Swap by Swap: A Minibinder on a Carrier Domain

The target is a carrier domain-containing protein from Streptomyces.

Target sequence: MNSRDDITAVVHDTLNEILKDAEFDPVSFTGAERITDIGFTSLLLARLIIQLEAALGADPFEERYVVSDIRTVDELIDAYRQTLQASAVG

Starting minibinder, the first parent: SDEAKKEVIELLMEKVENAIDEAKKRGEDDEVIAKLQLILDLLEFAEEKLLGKDDEDVVEEALEKAKGVDFTKNLRNAYRFAKDLVKEVMA

Predicted structure:
Amino acid sequence: MNSRDDITAVVHDTLNEILKDAEFDPVSFTGAERITDIGFTSLLLARLIIQLEAALGADPFEERYVVSDIRTVDELIDAYRQTLQASAVG
Amino acid sequence: SDEAKKEVIELLMEKVENAIDEAKKRGEDDEVIAKLQLILDLLEFAEEKLLGKDDEDVVEEALEKAKGVDFTKNLRNAYRFAKDLVKEVMA
């Protein structure tokens, strides 16, 4: 099941899991939050990508997406959604 | 040993840092620079996780595969290698 709502839930949960491990409070995401503002640069970004690939089965940054072009949580979600849809077509 | 594995990962990171410097000198697109930086971030994450892990067989196999990786010519393969290294260290 790869609805946008399902992908959103996985991304939000993964972001908060990583924030919790880094000893930050969980965030109620609206989707407009900037990835770098909530702390996902360098090591945390690397961890996020690995954990999202494990959870969703896709990595947008392997081919089609440039990580510096993805600025917000909603843009991140959309990158995963589009990558999963492309994989389903073949 | 953990010291030997750490040294190999640090050599790989140095190779990627040099590739970043060379790409900037050549005027490569920001996309290339960003990809190399992400590769470096993944290697650094793998090094951090290695320091807390004693599974020598898994890391040794990954490091042996690293000998064949060219971080300057095939960014997709280099990125995939870096991700695989993180996954092996985390497992």

Every structure here is computed, and every outcome is a call from a structure prediction model's own score for the interface, with no lab measurement behind it.

1. Verdict on F45Y + K83R?
Result. Detrimental, by prediction, so the parent stays. Both residues face the target, F45 from helix 2 and K83 from helix 4. Y45 still packs on the target's A46 and R47, as F45 does. K83 forms salt bridges with the target's E53, D59 and E62 and packs on I50 and D59; R83 keeps only the D59 and E62 bridges. The lost contacts may explain the drop, but the two swaps are not separated.

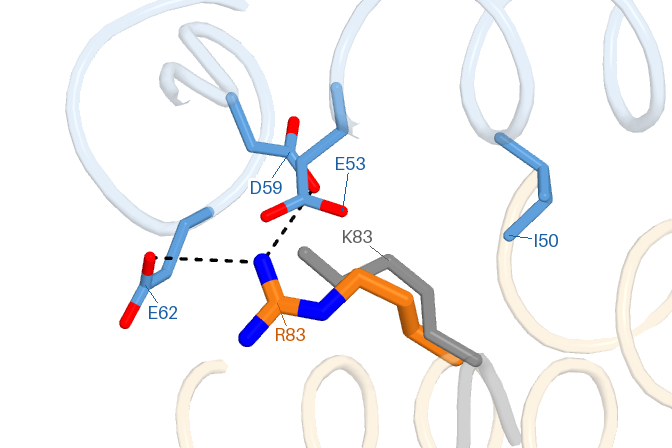
Close-up of K83R, with the old side chain in gray, the new one in orange and the target's I50, E53, D59 and E62 in blue. In every panel, a dashed line is a polar contact in that particular model; the text follows the consensus of the predictions, so the two can differ.

2. With A34V + D41E + K83F + V86I, is binding to the target tightened or loosened?
Result. Much loosened, by the look of the prediction; the parent stays. In the parent, A34 lightly touches the target's S68, D41 packs on S42, V86 packs on I50, and K83 bridges three acids. The mutant has no reliable modelled pose, so its new contacts can't be read. One likely factor is that phenylalanine has no charge to offer E53, D59 and E62, though any of the four swaps could share the blame.

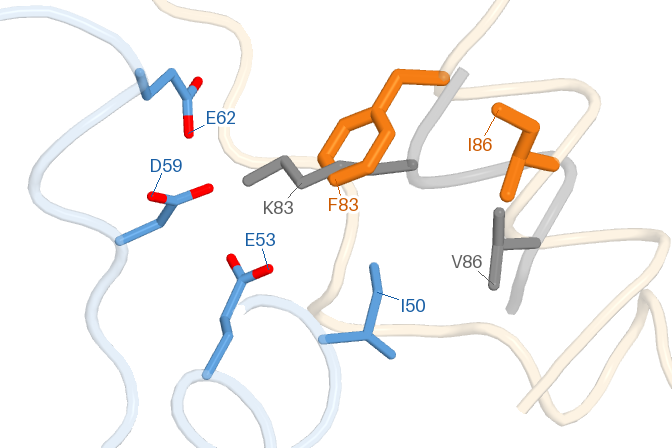
Close-up of K83F and V86I, the mutant laid onto the earlier design's pose, with the target's I50, E53, D59 and E62.

3. Describe the change in predicted affinity resulting from E31R + Y79F.
Result. Predicted affinity holds about steady, and the parent stays. On helix 2, E31 packs on the target's V66; R31 does too, and adds a salt bridge with D69 and a hydrogen bond to the backbone of R64. On helix 4, Y79 hydrogen-bonds to D59 and packs on D59, F61 and E62; F79, lacking the hydroxyl, keeps only the packing on F61 and E62. Gains at one site may offset losses at the other.

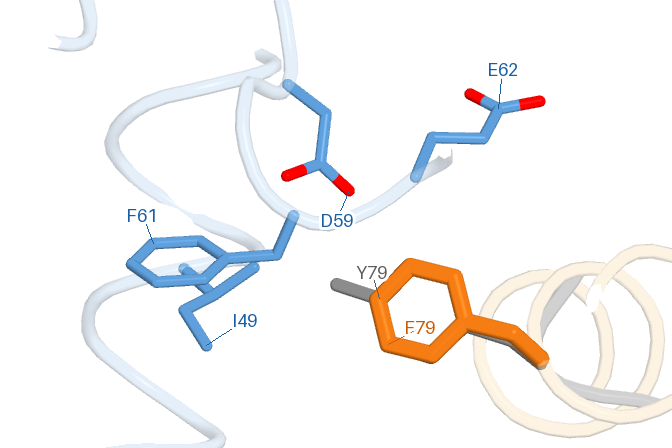
Close-up of Y79F, with the target's I49, D59, F61 and E62.

4. Following L38R + D41A + L42A + Y79F, how does the binder compare with the parent in its binding to the target?
Result. It is predicted to bind worse, so the parent stays. L38 and L42 are greasy helix 2 residues, packing on the target's I49 and V67 and on A46 and I50. In the mutant the whole pose shifts: R38 packs on A46 and I49, A42 keeps only I50, A41 trades S42 for A46 and R47, and F79 loses steady contact. Putting a charge and a smaller side chain where leucines sat probably hurts, but four swaps came together.

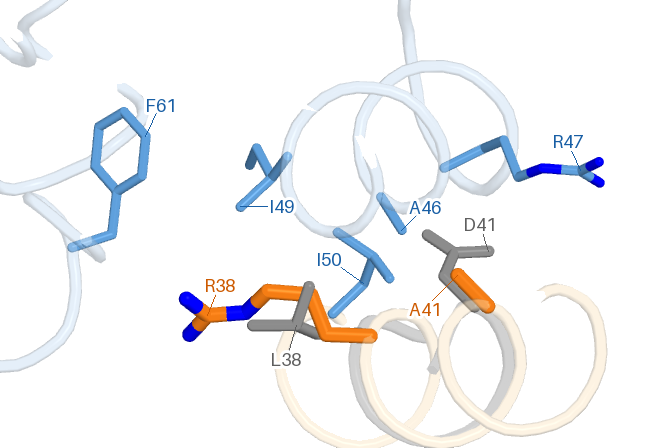
Close-up of L38R and D41A, the old binder laid onto the new pose, with the target's A46, R47, I49, I50 and F61.

5. Verdict on D21K + F45Y + R76K?
Result. Beneficial, by prediction, and all three swaps are carried into the new parent. Y45 packs on the target's A46 and R47, just as F45 did. On helix 4, K76 keeps R76's packing and salt bridge with E63, as another positive side chain can. Residue 21, on helix 1, has no steady target contact before or after. The contacts therefore don't explain the gain, and no single swap can claim it.

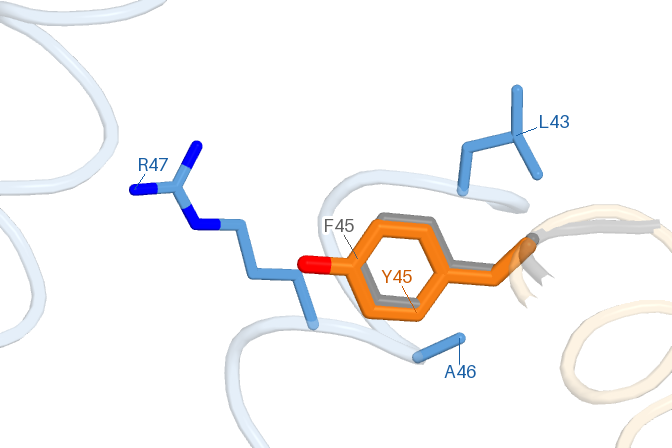
Close-up of F45Y, with the target's L43, A46 and R47.

6. With D41G + K83R, is binding to the target tightened or loosened?
Result. Tightened, by the look of the prediction; both swaps join the parent. G41 only grazes the target's S42, L43 and A46, where D41 packed on S42. R83 keeps the salt bridges with D59 and E62, packs on E62 and gives up E53. Nearby, L38 gains A46, while Y45 trades A46 for L43 and I50. Removing the side chain at 41 may let its neighbors settle closer. K83R also appeared in the first mutant, with F45Y and a different outcome, so its effect seems to depend on its company.

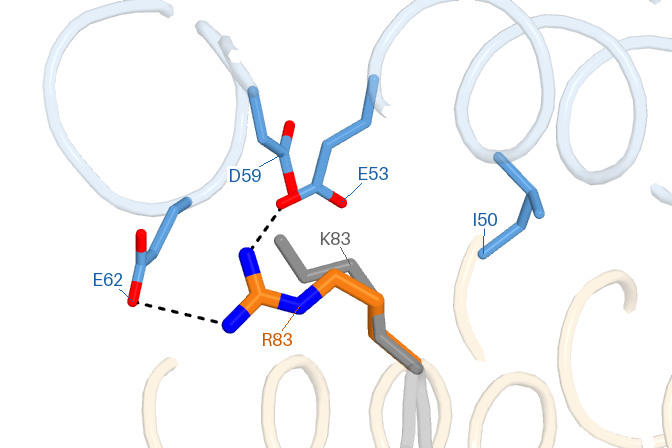
Close-up of K83R, with the target's I50, E53, D59 and E62.

7. Describe the change in predicted affinity resulting from L42F + E44Q.
Result. Predicted affinity holds about steady, and the parent stays. L42 packs on the target's A46 and I50; F42 does the same and adds I49. Residue 44, also on helix 2, only grazes S42 and L43, whether glutamate or glutamine. Elsewhere, K35 loses its hydrogen bond to the backbone of F61, while Q37's backbone gains one to S42. Phenylalanine is greasy like leucine, which may be why it is tolerated here.

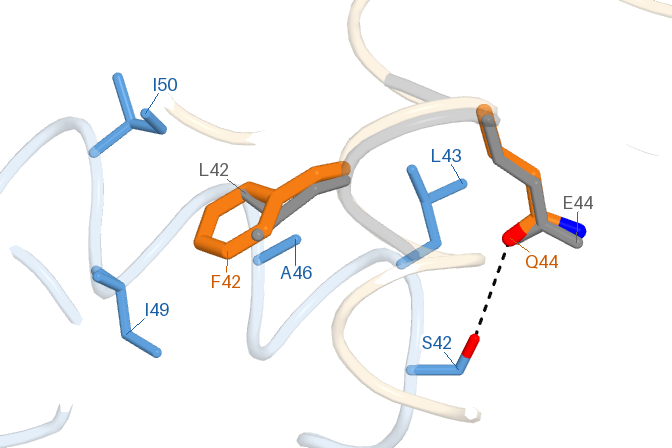
Close-up of L42F and E44Q, with the target's S42, L43, A46, I49 and I50.

8. Following E14S + K35T + Q37D + E56T, how does the binder compare with the parent in its binding to the target?
Result. It is predicted to bind better, and all four swaps are carried forward. On helix 2, K35 gives up its hydrogen bond to the backbone of the target's F61, and T35 merely brushes V67. Q37 only brushed S42; D37 packs on it and hydrogen-bonds to its backbone. K76 drops its E63 salt bridge for hydrogen bonds to the backbones of F61 and Y65, and R80 gains one to that of E62. Residues 14 and 56 touch nothing steadily. The new polar contacts may outweigh those lost, but credit can't be divided.

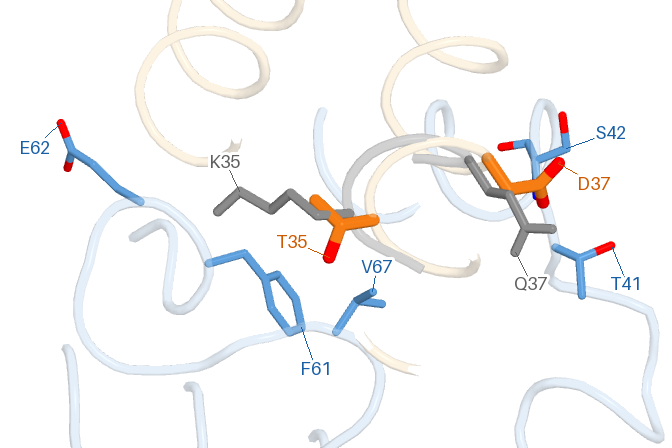
Close-up of K35T and Q37D, with the target's T41, S42, F61, E62 and V67.

9. Verdict on A66L + A78G?
Result. Beneficial, by prediction, and both swaps enter the parent. Neither residue 66, on helix 3, nor residue 78, on helix 4, has a steady target contact before or after. The only listed change is a loss, M90 no longer packing on the target's I50. The contacts don't explain this gain.

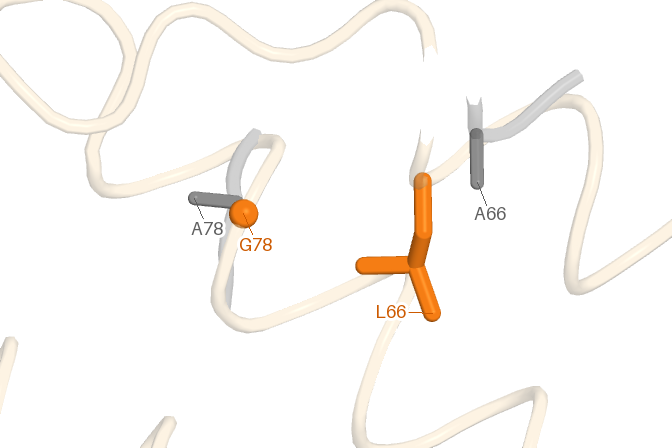
Close-up of A66L and A78G, with no target residue close enough to be drawn.

10. With E31A + D37E, is binding to the target tightened or loosened?
Result. Seemingly neither, in the prediction; the parent stays. A31 only grazes the target's V66 and S68, where E31 packed on V66. E37 loses the side chain's hydrogen bond to the backbone of S42, though its own backbone now bonds to S42. K76 also loses its bonds to the backbones of F61 and Y65, while A34 gains packing on S68. These losses might have been expected to cost more, and the contacts don't say why they don't.

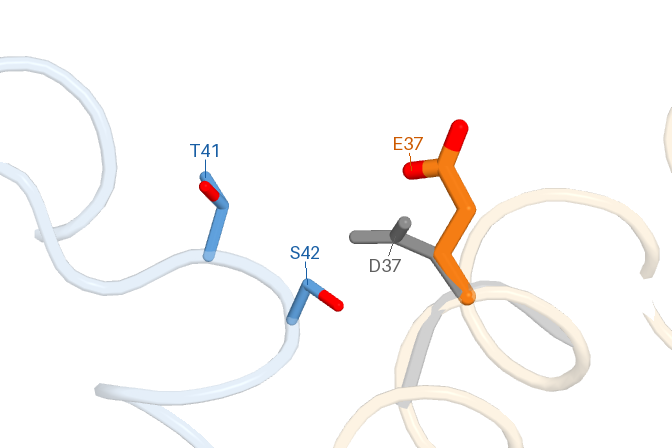
Close-up of D37E, with the target's T41 and S42.

11. Describe the change in predicted affinity resulting from A34I + L38R + L40M + K76D.
Result. Predicted affinity falls sharply, and the parent stays. L38 now packs on the target's L45, A46, I49 and V67; R38 keeps L45, adds F61 and loses the rest. D76 makes no steady contact, where K76 bonded to the backbones of F61 and Y65 and packed on E62. I34 packs on V67, and M40 loses a slight touch on S42. A charge in a greasy patch and a negative residue near the target's acids are both plausible causes, not separated here.

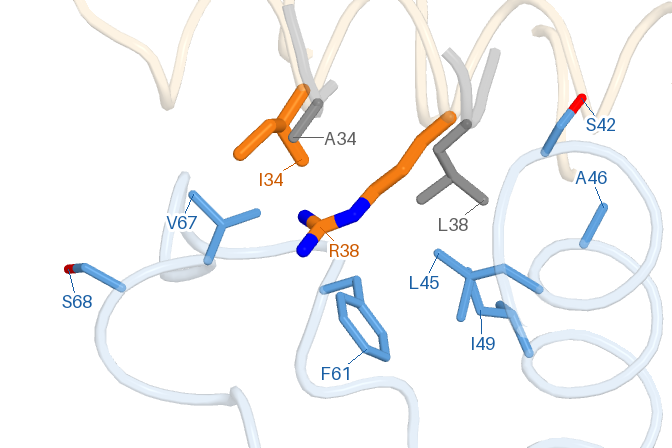
Close-up of L38R and A34I, with the target's S42, L45, A46, I49, F61, V67 and S68.

12. Following L38K + R80F, how does the binder compare with the parent in its binding to the target?
Result. It is predicted to bind far worse, so the parent stays. K38 packs on the target's L45 and F61 but loses A46, I49 and V67. On helix 4, F80 still packs on E62 but loses R80's hydrogen bond to that residue's backbone, and K76 loses its bonds to F61 and Y65. The likely trouble is charge placed among greasy residues and removed beside an acid, though the shares are unknown.

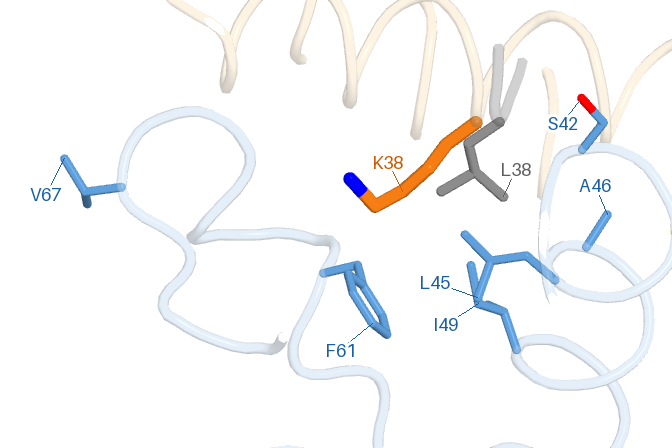
Close-up of L38K, with the target's S42, L45, A46, I49, F61 and V67.

13. Verdict on E31Q + K76R?
Result. About neutral, by prediction, and the parent stays. Q31 packs on the target's V66 just as E31 does. R76 keeps the hydrogen bond to the backbone of F61, loses the one to Y65, and packs on E63 instead of E62. Both versions of residue 76 are positive, which may be what this acidic stretch mostly asks for.

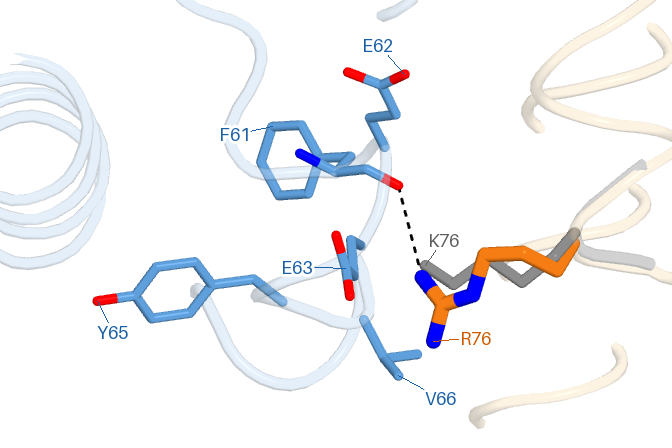
Close-up of K76R, with the target's F61, E62, E63, Y65 and V66.

14. With E31D + L38F, is binding to the target tightened or loosened?
Result. Much loosened, by the look of the prediction; the parent stays. F38 packs on the same four target residues as L38: L45, A46, I49 and V67. D31 trades its packing on V66 for a hydrogen bond to S68, and D37 loses its bond to the backbone of S42. Phenylalanine's bulk may fit poorly at 38, but the contacts don't account for so large a drop.

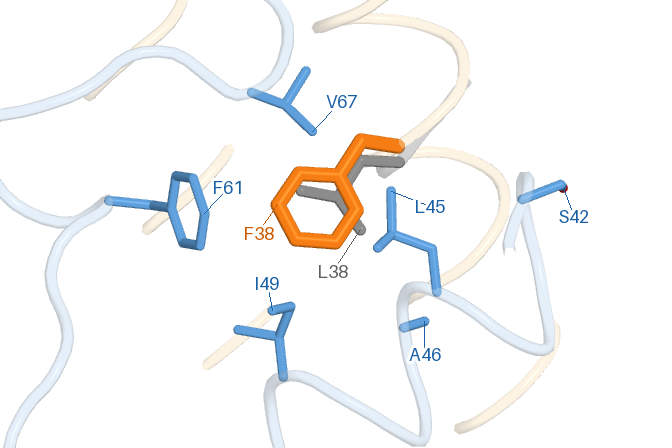
Close-up of L38F, with the target's S42, L45, A46, I49, F61 and V67.

15. Describe the change in predicted affinity resulting from D37S + E48D + R83L.
Result. Predicted affinity falls sharply, and the parent stays. R83 has salt bridges with the target's D59 and E62; L83 only grazes E53 and D59. S37 loses the side chain's bond to the backbone of S42, though its own backbone bonds to S42. D48 loses a faint touch on L43. An uncharged leucine cannot pair with those acids, which is probably a large part of the loss, though not a proven share.

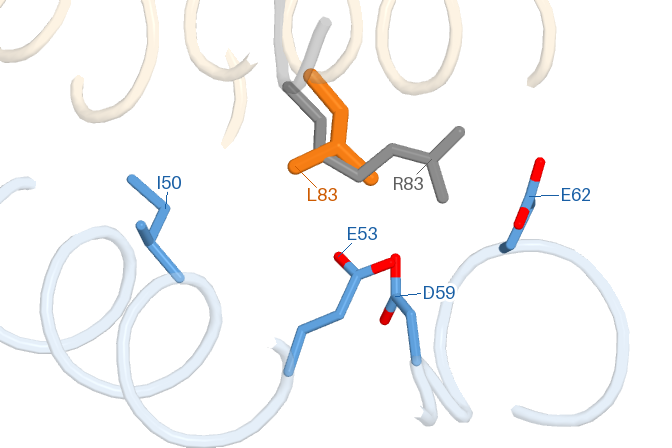
Close-up of R83L, with the target's I50, E53, D59 and E62.

16. Following T35I + L42W + Y45H + V86I, how does the binder compare with the parent in its binding to the target?
Result. It is predicted to bind far worse, so the parent stays. W42 keeps L42's packing on the target's A46 and I50 and adds a hydrogen bond to the backbone of A46. H45 holds L43 and R47 but loses I50, I86 only grazes I50, and I35 loses T35's light touch on V66 and V67. D37 also loses its contacts with S42. Bulkier side chains may crowd this surface, but four swaps came together.

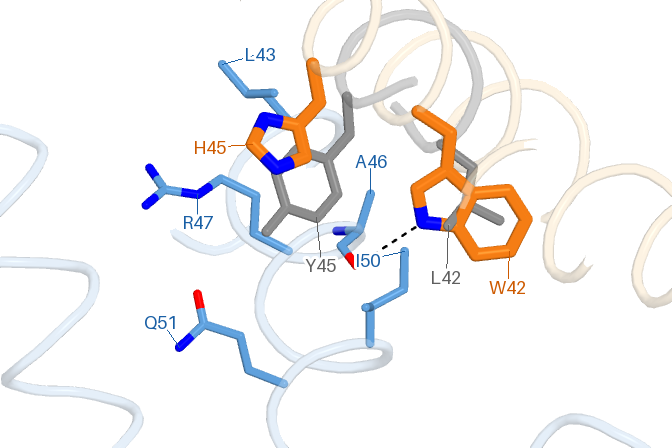
Close-up of Y45H and L42W, with the target's L43, A46, R47, I50 and Q51.

The overall best is the parent left by A66L + A78G, predicted to bind far better than the starting design. It carries E14S, D21K, K35T, Q37D, D41G, F45Y, E56T, A66L, R76K, A78G and K83R.

Final sequence: SDEAKKEVIELLMSKVENAIKEAKKRGEDDEVIATLDLILGLLEYAEEKLLGKDDTDVVEEALEKLKGVDFTKNLKNGYRFARDLVKEVMA

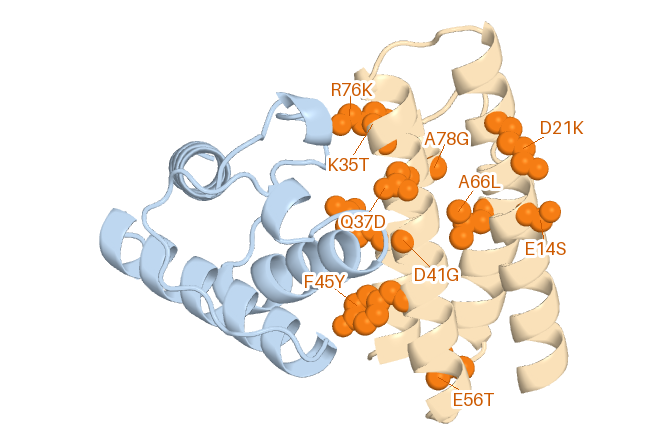
The whole final complex, with the target in pale blue, the binder in pale orange and the side chains that differ from the start as orange spheres.

What does this target want from a binder? The predictions favor two helices with different jobs. Helix 2 covers the target's greasy surface around L45, A46, I49, I50 and V67. Keep leucine at 38: arginine, lysine and phenylalanine all appear only in mutants that lose, though never alone. At 42, leucine serves and phenylalanine seems tolerated, while alanine and tryptophan appear only in losing groups. Tyrosine at 45 is in the final design, but it has been in both a losing and a winning group. Aspartate at 37 suits S42, and glutamate does about as well. Position 31 looks forgiving, with arginine, alanine and glutamine all close to neutral in their pairs.

Helix 4 meets the target's acids, E53, D59, E62 and E63. Keep a positive residue at 83, where phenylalanine and leucine both come with large predicted losses, and at 76, where lysine and arginine fare alike. Arginine at 80 and tyrosine at 79 also make polar contacts worth keeping, though the evidence there is thinner. Avoid charge at 38, and avoid greasy or negative residues facing the acids. Finally, some predicted gains came with swaps far from the target, so contacts alone don't tell the whole story.